Researcher: The target is a Campylobacter MmcQ/YjbR family DNA-binding protein: MMPVRKRVFSYIEEKFGSQGERIFDKHPEFAVFRHAKNRKWFAVFMRVDGGKLGLKSAHELEILNLKCKPDLAAILRDGDQILPAYHMNKKHWISVNLSSKIAPGQVEDLIDLSFELTR

The starting nanobody, numbered sequentially along its chain, is: DVQLVESGGGLVQAGGSLRLSCAASGFPLSTAINYWGRQAPGKGREWVSGILSKSGATYYASSVKGRFTISRDNAKNTLYLQMNNLKPEDTALYYCATFKYSDSPYTTDRDYWGQGTQVTVSS

Here is the predicted structure of the unmutated complex.
Amino acid sequence: MMPVRKRVFSYIEEKFGSQGERIFDKHPEFAVFRHAKNRKWFAVFMRVDGGKLGLKSAHELEILNLKCKPDLAAILRDGDQILPAYHMNKKHWISVNLSSKIAPGQVEDLIDLSFELTR
Amino acid sequence: DVQLVESGGGLVQAGGSLRLSCAASGFPLSTAINYWGRQAPGKGREWVSGILSKSGATYYASSVKGRFTISRDNAKNTLYLQMNNLKPEDTALYYCATFKYSDSPYTTDRDYWGQGTQVTVSS
Repeated sequence: MMPVRKRVFSYIEEKFGSQGERIFDKHPEFAVFRHAKNRKWFAVFMRVDGGKLGLKSAHELEILNLKCKPDLAAILRDGDQILPAYHMNKKHWISVNLSSKIAPGQVEDLIDLSFELTR
Repeated sequence: DVQLVESGGGLVQAGGSLRLSCAASGFPLSTAINYWGRQAPGKGREWVSGILSKSGATYYASSVKGRFTISRDNAKNTLYLQMNNLKPEDTALYYCATFKYSDSPYTTDRDYWGQGTQVTVSS
């Protein structure tokens, strides 16, 4: 069974042709996905302690930061599957908790939205 | 060529129900994010409920969760909002909206919305 991270990376690579770029020296596991032409970030993979995400658990979680419409971001945040963005503008970005039970199709919908918003 | 036409609004007593419809043309609703918003007099627009394109996952503002249900009929290209246990504070112009992806690198993404249908809830 494929880890969630690998499934997500494969989806982005196959659909959008974007390879995860490892640009964080202190966090080689983090990855940034950019558009080929305008070089804008549309997805950022991170591993972050749950406490830094506002969760009670101290366990490290895998998140995917995605751009989102501000009004939609406000109602998507449920404190479990969709969190306020970590290190990104919280009005326009969300953190998708890949360590949660979020359905793959929901993650893909949100990735697609971020890609379109950053064109 | 994008057109969204709402219907089903009206006057209803508190505690009552209404079902709003939004007929879409010019694109398949299943390829876009669809949502219902509302605007009460003297207030800004408020996101009420949304449905994602591929997964069909639904989302609700806390003020309507448990009372309103969004749904989509892809065969009829129609978005619905079932509104139960209506309250006077639900009184607003309700509009359906969609976020359609840009067709060109020179245009921005944009929301499209209809003219709206009035819902008035009497006490």

Modeller: All structures and effects here come from a prediction model, and none is measured.

Researcher: What does p.Tyr101Ser do in the binder's CDR3?

Modeller: Predicted affinity hardly moves, so the starting design remains our reference, the best so far. Tyrosine lies against target Leu113 and Glu116, whereas serine only grazes Glu116. A new hydrogen bond from binder Arg110 to that glutamate's backbone may compensate.

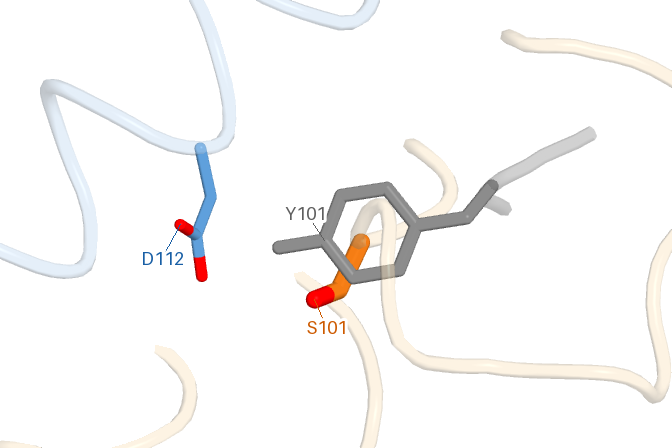
Overlay of p.Tyr101Ser near target Asp112, with the old side chain gray, the new orange and the target blue. The close-ups each come from a single predicted structure, whose polar contacts are dashed; the text counts only contacts that most of the models share.

Researcher: How about p.Ser55Leu in CDR2, with p.Tyr101His and p.Ser102Lys in CDR3?

Modeller: This variant is a poorer predicted binder, with no reliable pose. Leucine cannot reproduce Ser55's side-chain hydrogen bond to target Asp109, though any of the three mutations could be responsible.

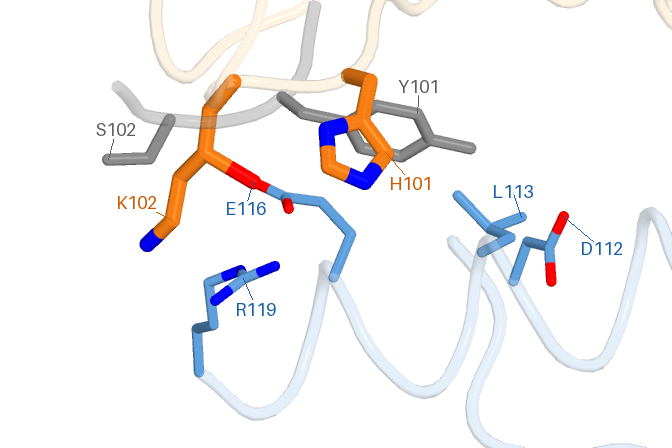
Mutations p.Tyr101His and p.Ser102Lys beside target Leu113, Glu116 and Arg119.

Researcher: And p.Leu52Ile, p.Ala57Lys and p.Tyr59Pro, all in CDR2?

Modeller: Together they are predicted to impair binding. In the reference, Leu52 rests on target Asp109 and Leu110, Ala57 on Gln106, and Tyr59 on Leu76. Reshaping all three may spoil that fit, but the new placement is uncertain.

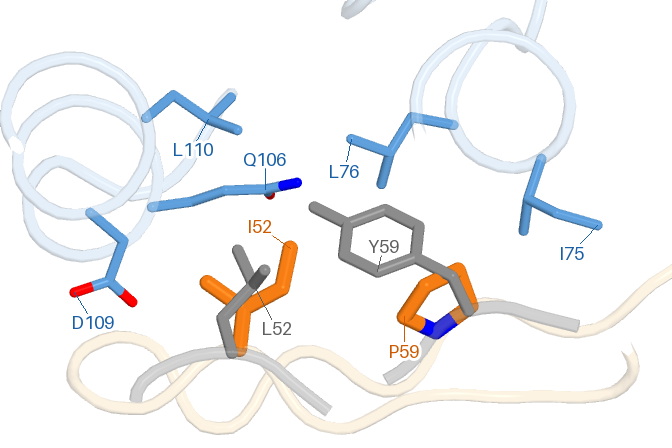
Mutations p.Tyr59Pro and p.Leu52Ile with target Leu76, Gln106, Asp109 and Leu110.

Researcher: What about p.Tyr59Arg alone?

Modeller: Predicted affinity falls. Tyrosine both covers target Leu76 and hydrogen-bonds to Gln106. A flexible, charged arginine probably suits this partly hydrophobic patch less well, although no dependable pose emerges.

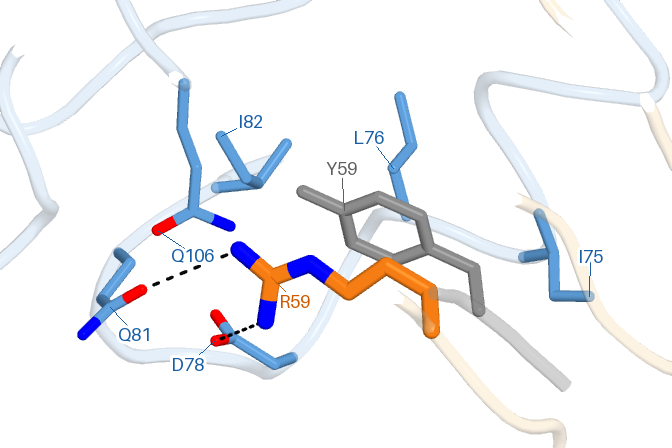
Mutation p.Tyr59Arg near target Ile75, Leu76 and Gln106.

Researcher: And p.Lys54Ser, also in CDR2?

Modeller: It is predicted to impair binding. Lysine forms salt bridges with target Glu108 and Asp112 and a hydrogen bond with Tyr11, despite the target's Lys15 nearby. Serine's contacts are unresolved, but it lacks the charge and reach for those bridges.

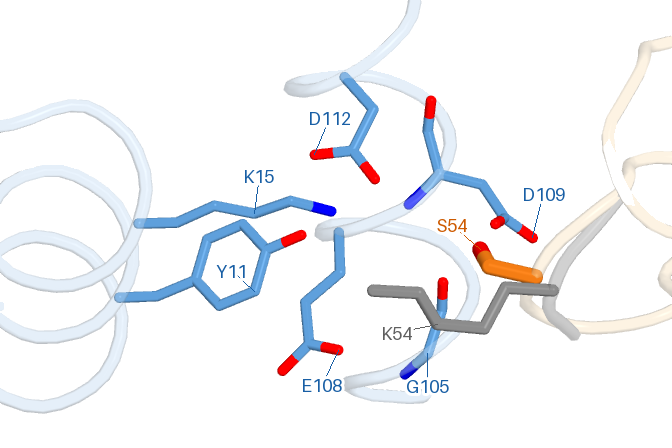
Mutation p.Lys54Ser overlaid on the reference pose, near target Tyr11, Glu108 and Asp112.

Researcher: What happens with p.Asp109Ser in the binder's CDR3?

Modeller: Predicted affinity rises sharply, making this the reference. The aspartate only brushes target Glu116 and Leu117, while serine hydrogen-bonds to Glu116. Replacing a negative charge beside a glutamate with a neutral donor plausibly turns repulsion into attraction.

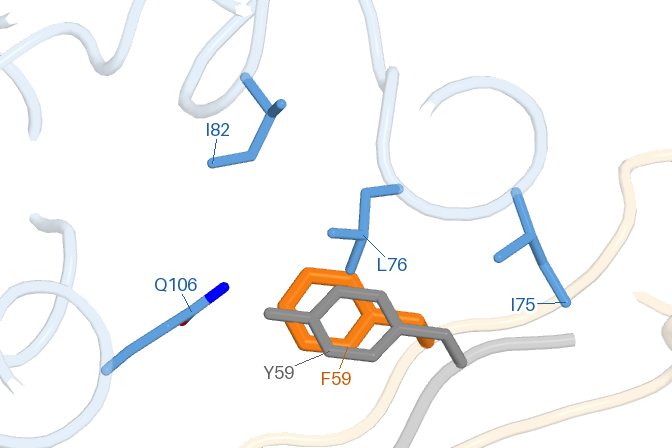
Mutation p.Tyr59Phe beside target Ile75, Leu76 and Gln106.

Researcher: Before that mutation is carried forward, how do p.Tyr59Phe, p.Phe99Arg and p.Ser102Tyr fare together on the starting design?

Modeller: Predicted affinity falls, with no trustworthy pose, so only p.Asp109Ser is kept. The trio removes the hydroxyl at binder position 59 and puts a charge where Phe99 meets target Lys69, Leu113 and Leu117. Either could hurt, but the effects are not separated.

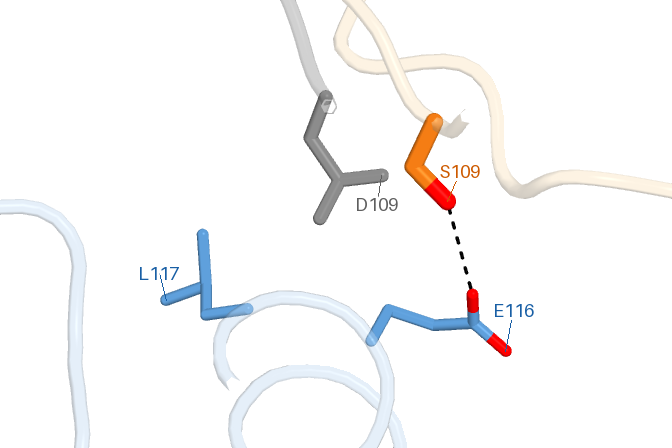
Binder mutation p.Asp109Ser beside target Glu116 and Leu117.

Researcher: What about adding p.Ile33Val in CDR1, with p.Phe99Tyr and p.Ser102Ala in CDR3?

Modeller: The result is a better predicted binder and becomes the reference. Valine has less contact with target Leu113 than isoleucine, tyrosine keeps the ring against Lys69, Leu113 and Leu117, and alanine settles against Arg119, which serine only skims. No single mutation can be credited.

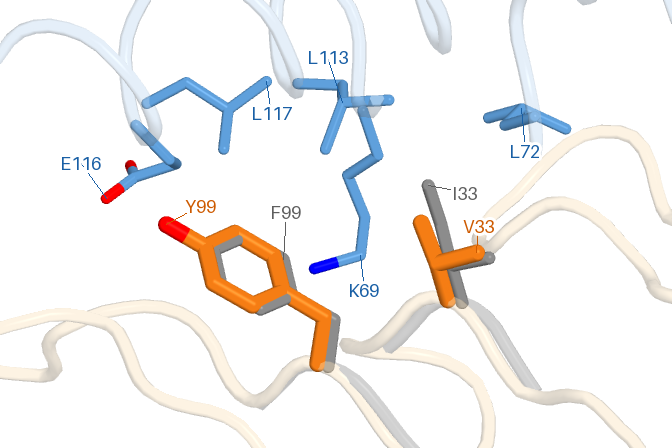
Mutations p.Phe99Tyr and p.Ile33Val with target Lys69, Leu113 and Leu117.

Researcher: How do p.Ser53His and p.Lys54Asn in CDR2 combine with p.Ser109Lys?

Modeller: They are predicted to impair binding. Histidine trades serine's hydrogen bond to target Asp109 for one to Asp112, asparagine loses lysine's salt bridges, and binder residue 109 lets go of target Glu116. Binder Ala102 and Arg110 pick up Glu116, apparently without making up the loss, and Arg110 also approaches the like-charged target Arg119.

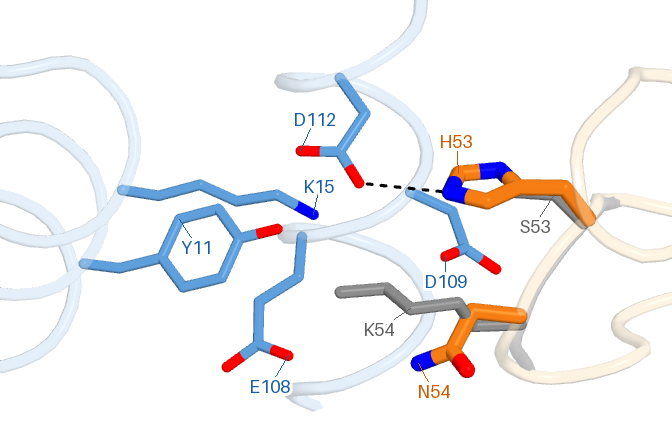
Mutations p.Lys54Asn and p.Ser53His near target Glu108, Asp109 and Asp112.

Researcher: And p.Leu52Asp, p.Tyr99Asp and p.Tyr101Met?

Modeller: Predicted affinity falls steeply, leaving the pose undetermined. Two carboxylates replace side chains that cover target Leu110, Leu113 and Leu117. Burying charge there is likely costly, though losing the Tyr101 ring may also contribute.

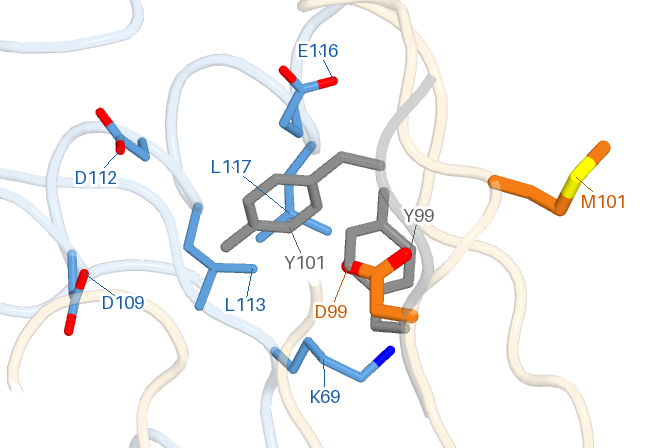
Mutations p.Tyr99Asp and p.Tyr101Met overlaid on the reference pose, near target Leu113, Glu116 and Leu117.

Researcher: What does p.Tyr101Ile do by itself?

Modeller: It gives a much poorer predicted binder. Tyrosine now spans target Asp112, Leu113 and Glu116, while isoleucine keeps only Glu116, and binder Ala102 loses target Arg119. Since serine is tolerated in the starting design, ring loss alone is an incomplete explanation. Isoleucine's branching or the changed surroundings may matter.

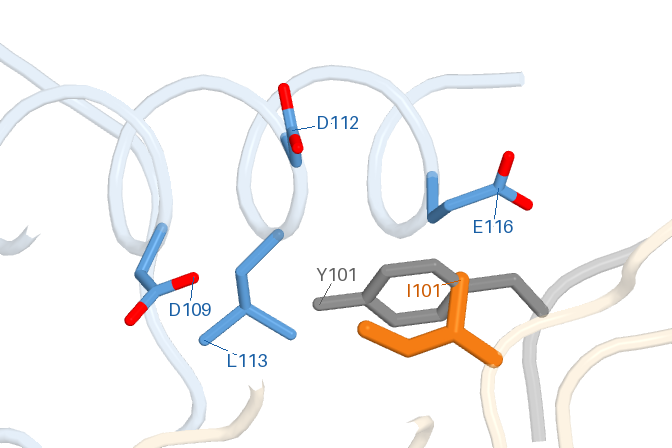
Mutation p.Tyr101Ile beside target Asp112, Leu113 and Glu116.

Researcher: How about p.Lys54Arg?

Modeller: Predicted affinity is essentially unchanged, and the reference keeps lysine. Arginine retains the bridges to target Glu108 and Asp112 and adds one to Asp109, while binder Ala102 slips off target Arg119. Either long, positive side chain seems to serve.

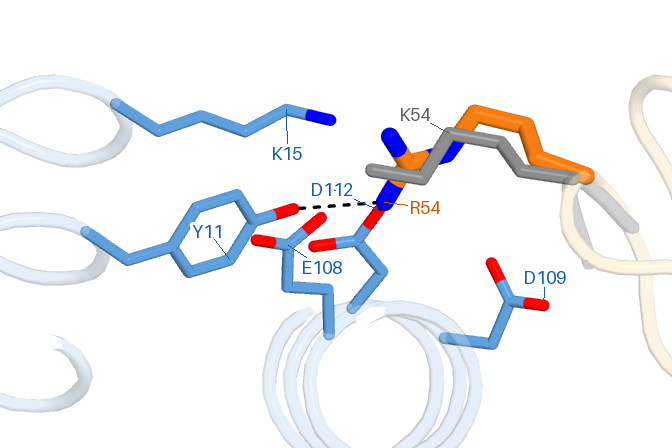
Mutation p.Lys54Arg among target Glu108, Asp109 and Asp112.

Researcher: And p.Tyr99Val?

Modeller: That is predicted to impair binding severely. Valine still touches target Lys69 but loses Leu113 and Leu117, suggesting that the ring's reach across the leucines matters. Binder Ser109 also shifts its hydrogen bond from target Glu116's side chain to its backbone.

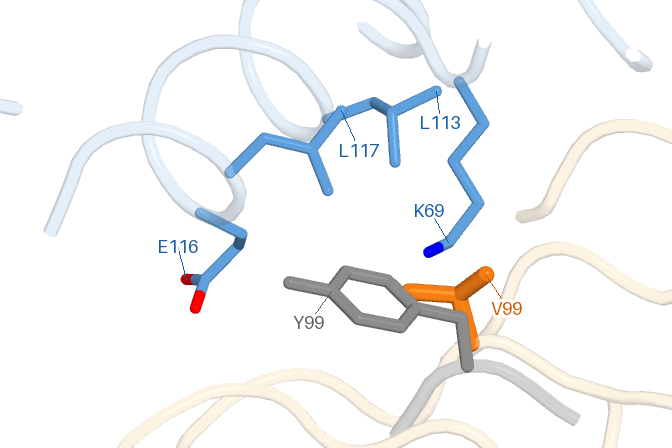
Mutation p.Tyr99Val with target Lys69, Leu113 and Leu117.

Researcher: What comes of p.Ser53Pro?

Modeller: It is predicted to improve binding and joins the reference. Proline presses against target Asp109 in place of serine's hydrogen bond, while binder Lys54 and Tyr101 lose their contacts with target Asp112. Contacts alone do not explain the gain; proline may stiffen CDR2 in a suitable shape.

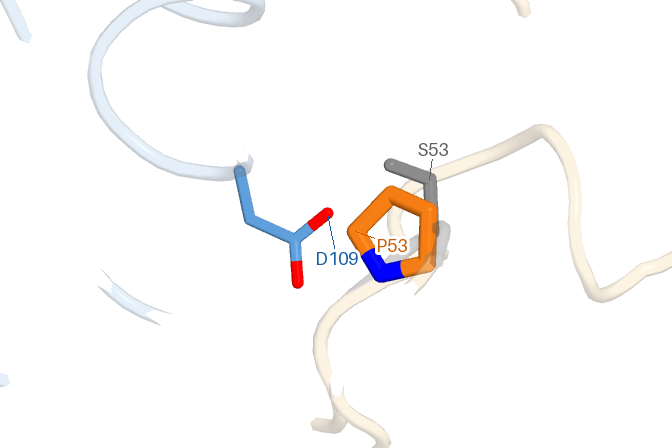
Mutation p.Ser53Pro beside target Asp109.

Researcher: And p.Lys54Gly?

Modeller: Predicted affinity falls a long way. The salt bridge to target Glu108 and backbone hydrogen bond to Asp109 disappear, as does packing by binder Pro53 and Ala102. Glycine may loosen the loop as well as removing its charge.

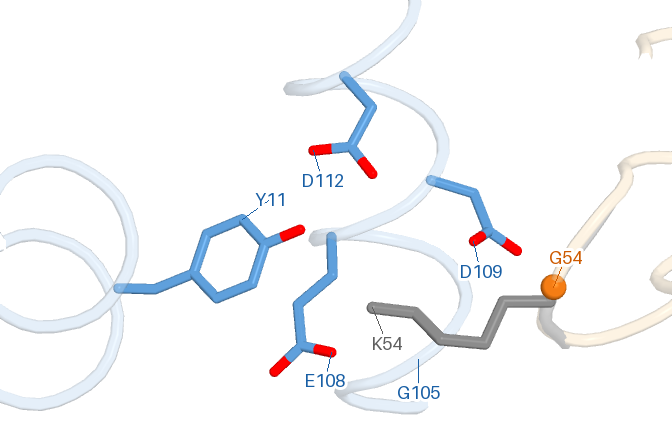
Mutation p.Lys54Gly near target Glu108 and Asp109.

Researcher: What about p.Lys54Trp?

Modeller: This is a poorer predicted binder. Tryptophan preserves the backbone hydrogen bond to target Asp109 but loses the Glu108 bridge, and binder Ala102 leaves target Arg119. Bulk seems unable to replace charge here.

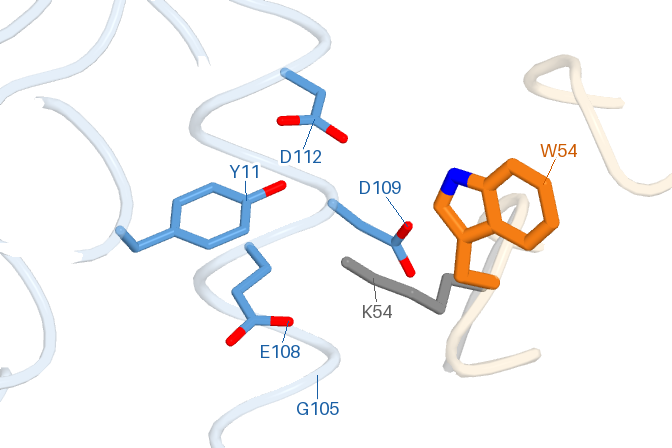
Mutation p.Lys54Trp near target Tyr11, Glu108 and Asp109.

Researcher: Which design comes out best overall?

Modeller: The one carrying p.Ile33Val, p.Ser53Pro, p.Phe99Tyr, p.Ser102Ala and p.Asp109Ser, a far better predicted binder than the start, with a confidently modelled interface: DVQLVESGGGLVQAGGSLRLSCAASGFPLSTAVNYWGRQAPGKGREWVSGILPKSGATYYASSVKGRFTISRDNAKNTLYLQMNNLKPEDTALYYCATYKYADSPYTTSRDYWGQGTQVTVSS

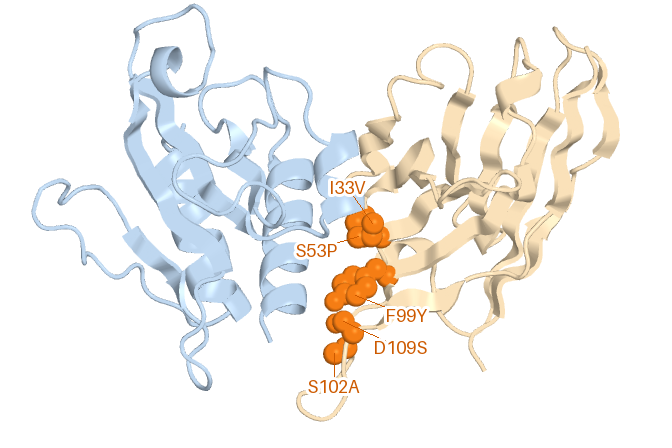
The final complex, with the target pale blue, the binder pale orange and changed side chains as orange spheres.

Researcher: What does this target want from a binder?

Modeller: In CDR2, the predictions favor a long, positive side chain at 54 facing target Glu108, and proline at 53. Around them, binder Leu52 covers target Leu110, Ser55 hydrogen-bonds to target Asp109, and Tyr59 meets target Ile75, Leu76 and Gln106.

In CDR3, they favor an aromatic ring at 99 over target Leu113 and Leu117, and a small neutral donor at 109 for target Glu116. Binder Tyr101 and Ala102 add packing, and Asp111 pairs with target Lys69. They disfavor an uncharged residue at binder position 54, arginine at 59, valine at 99, isoleucine at 101 and aspartate at 109.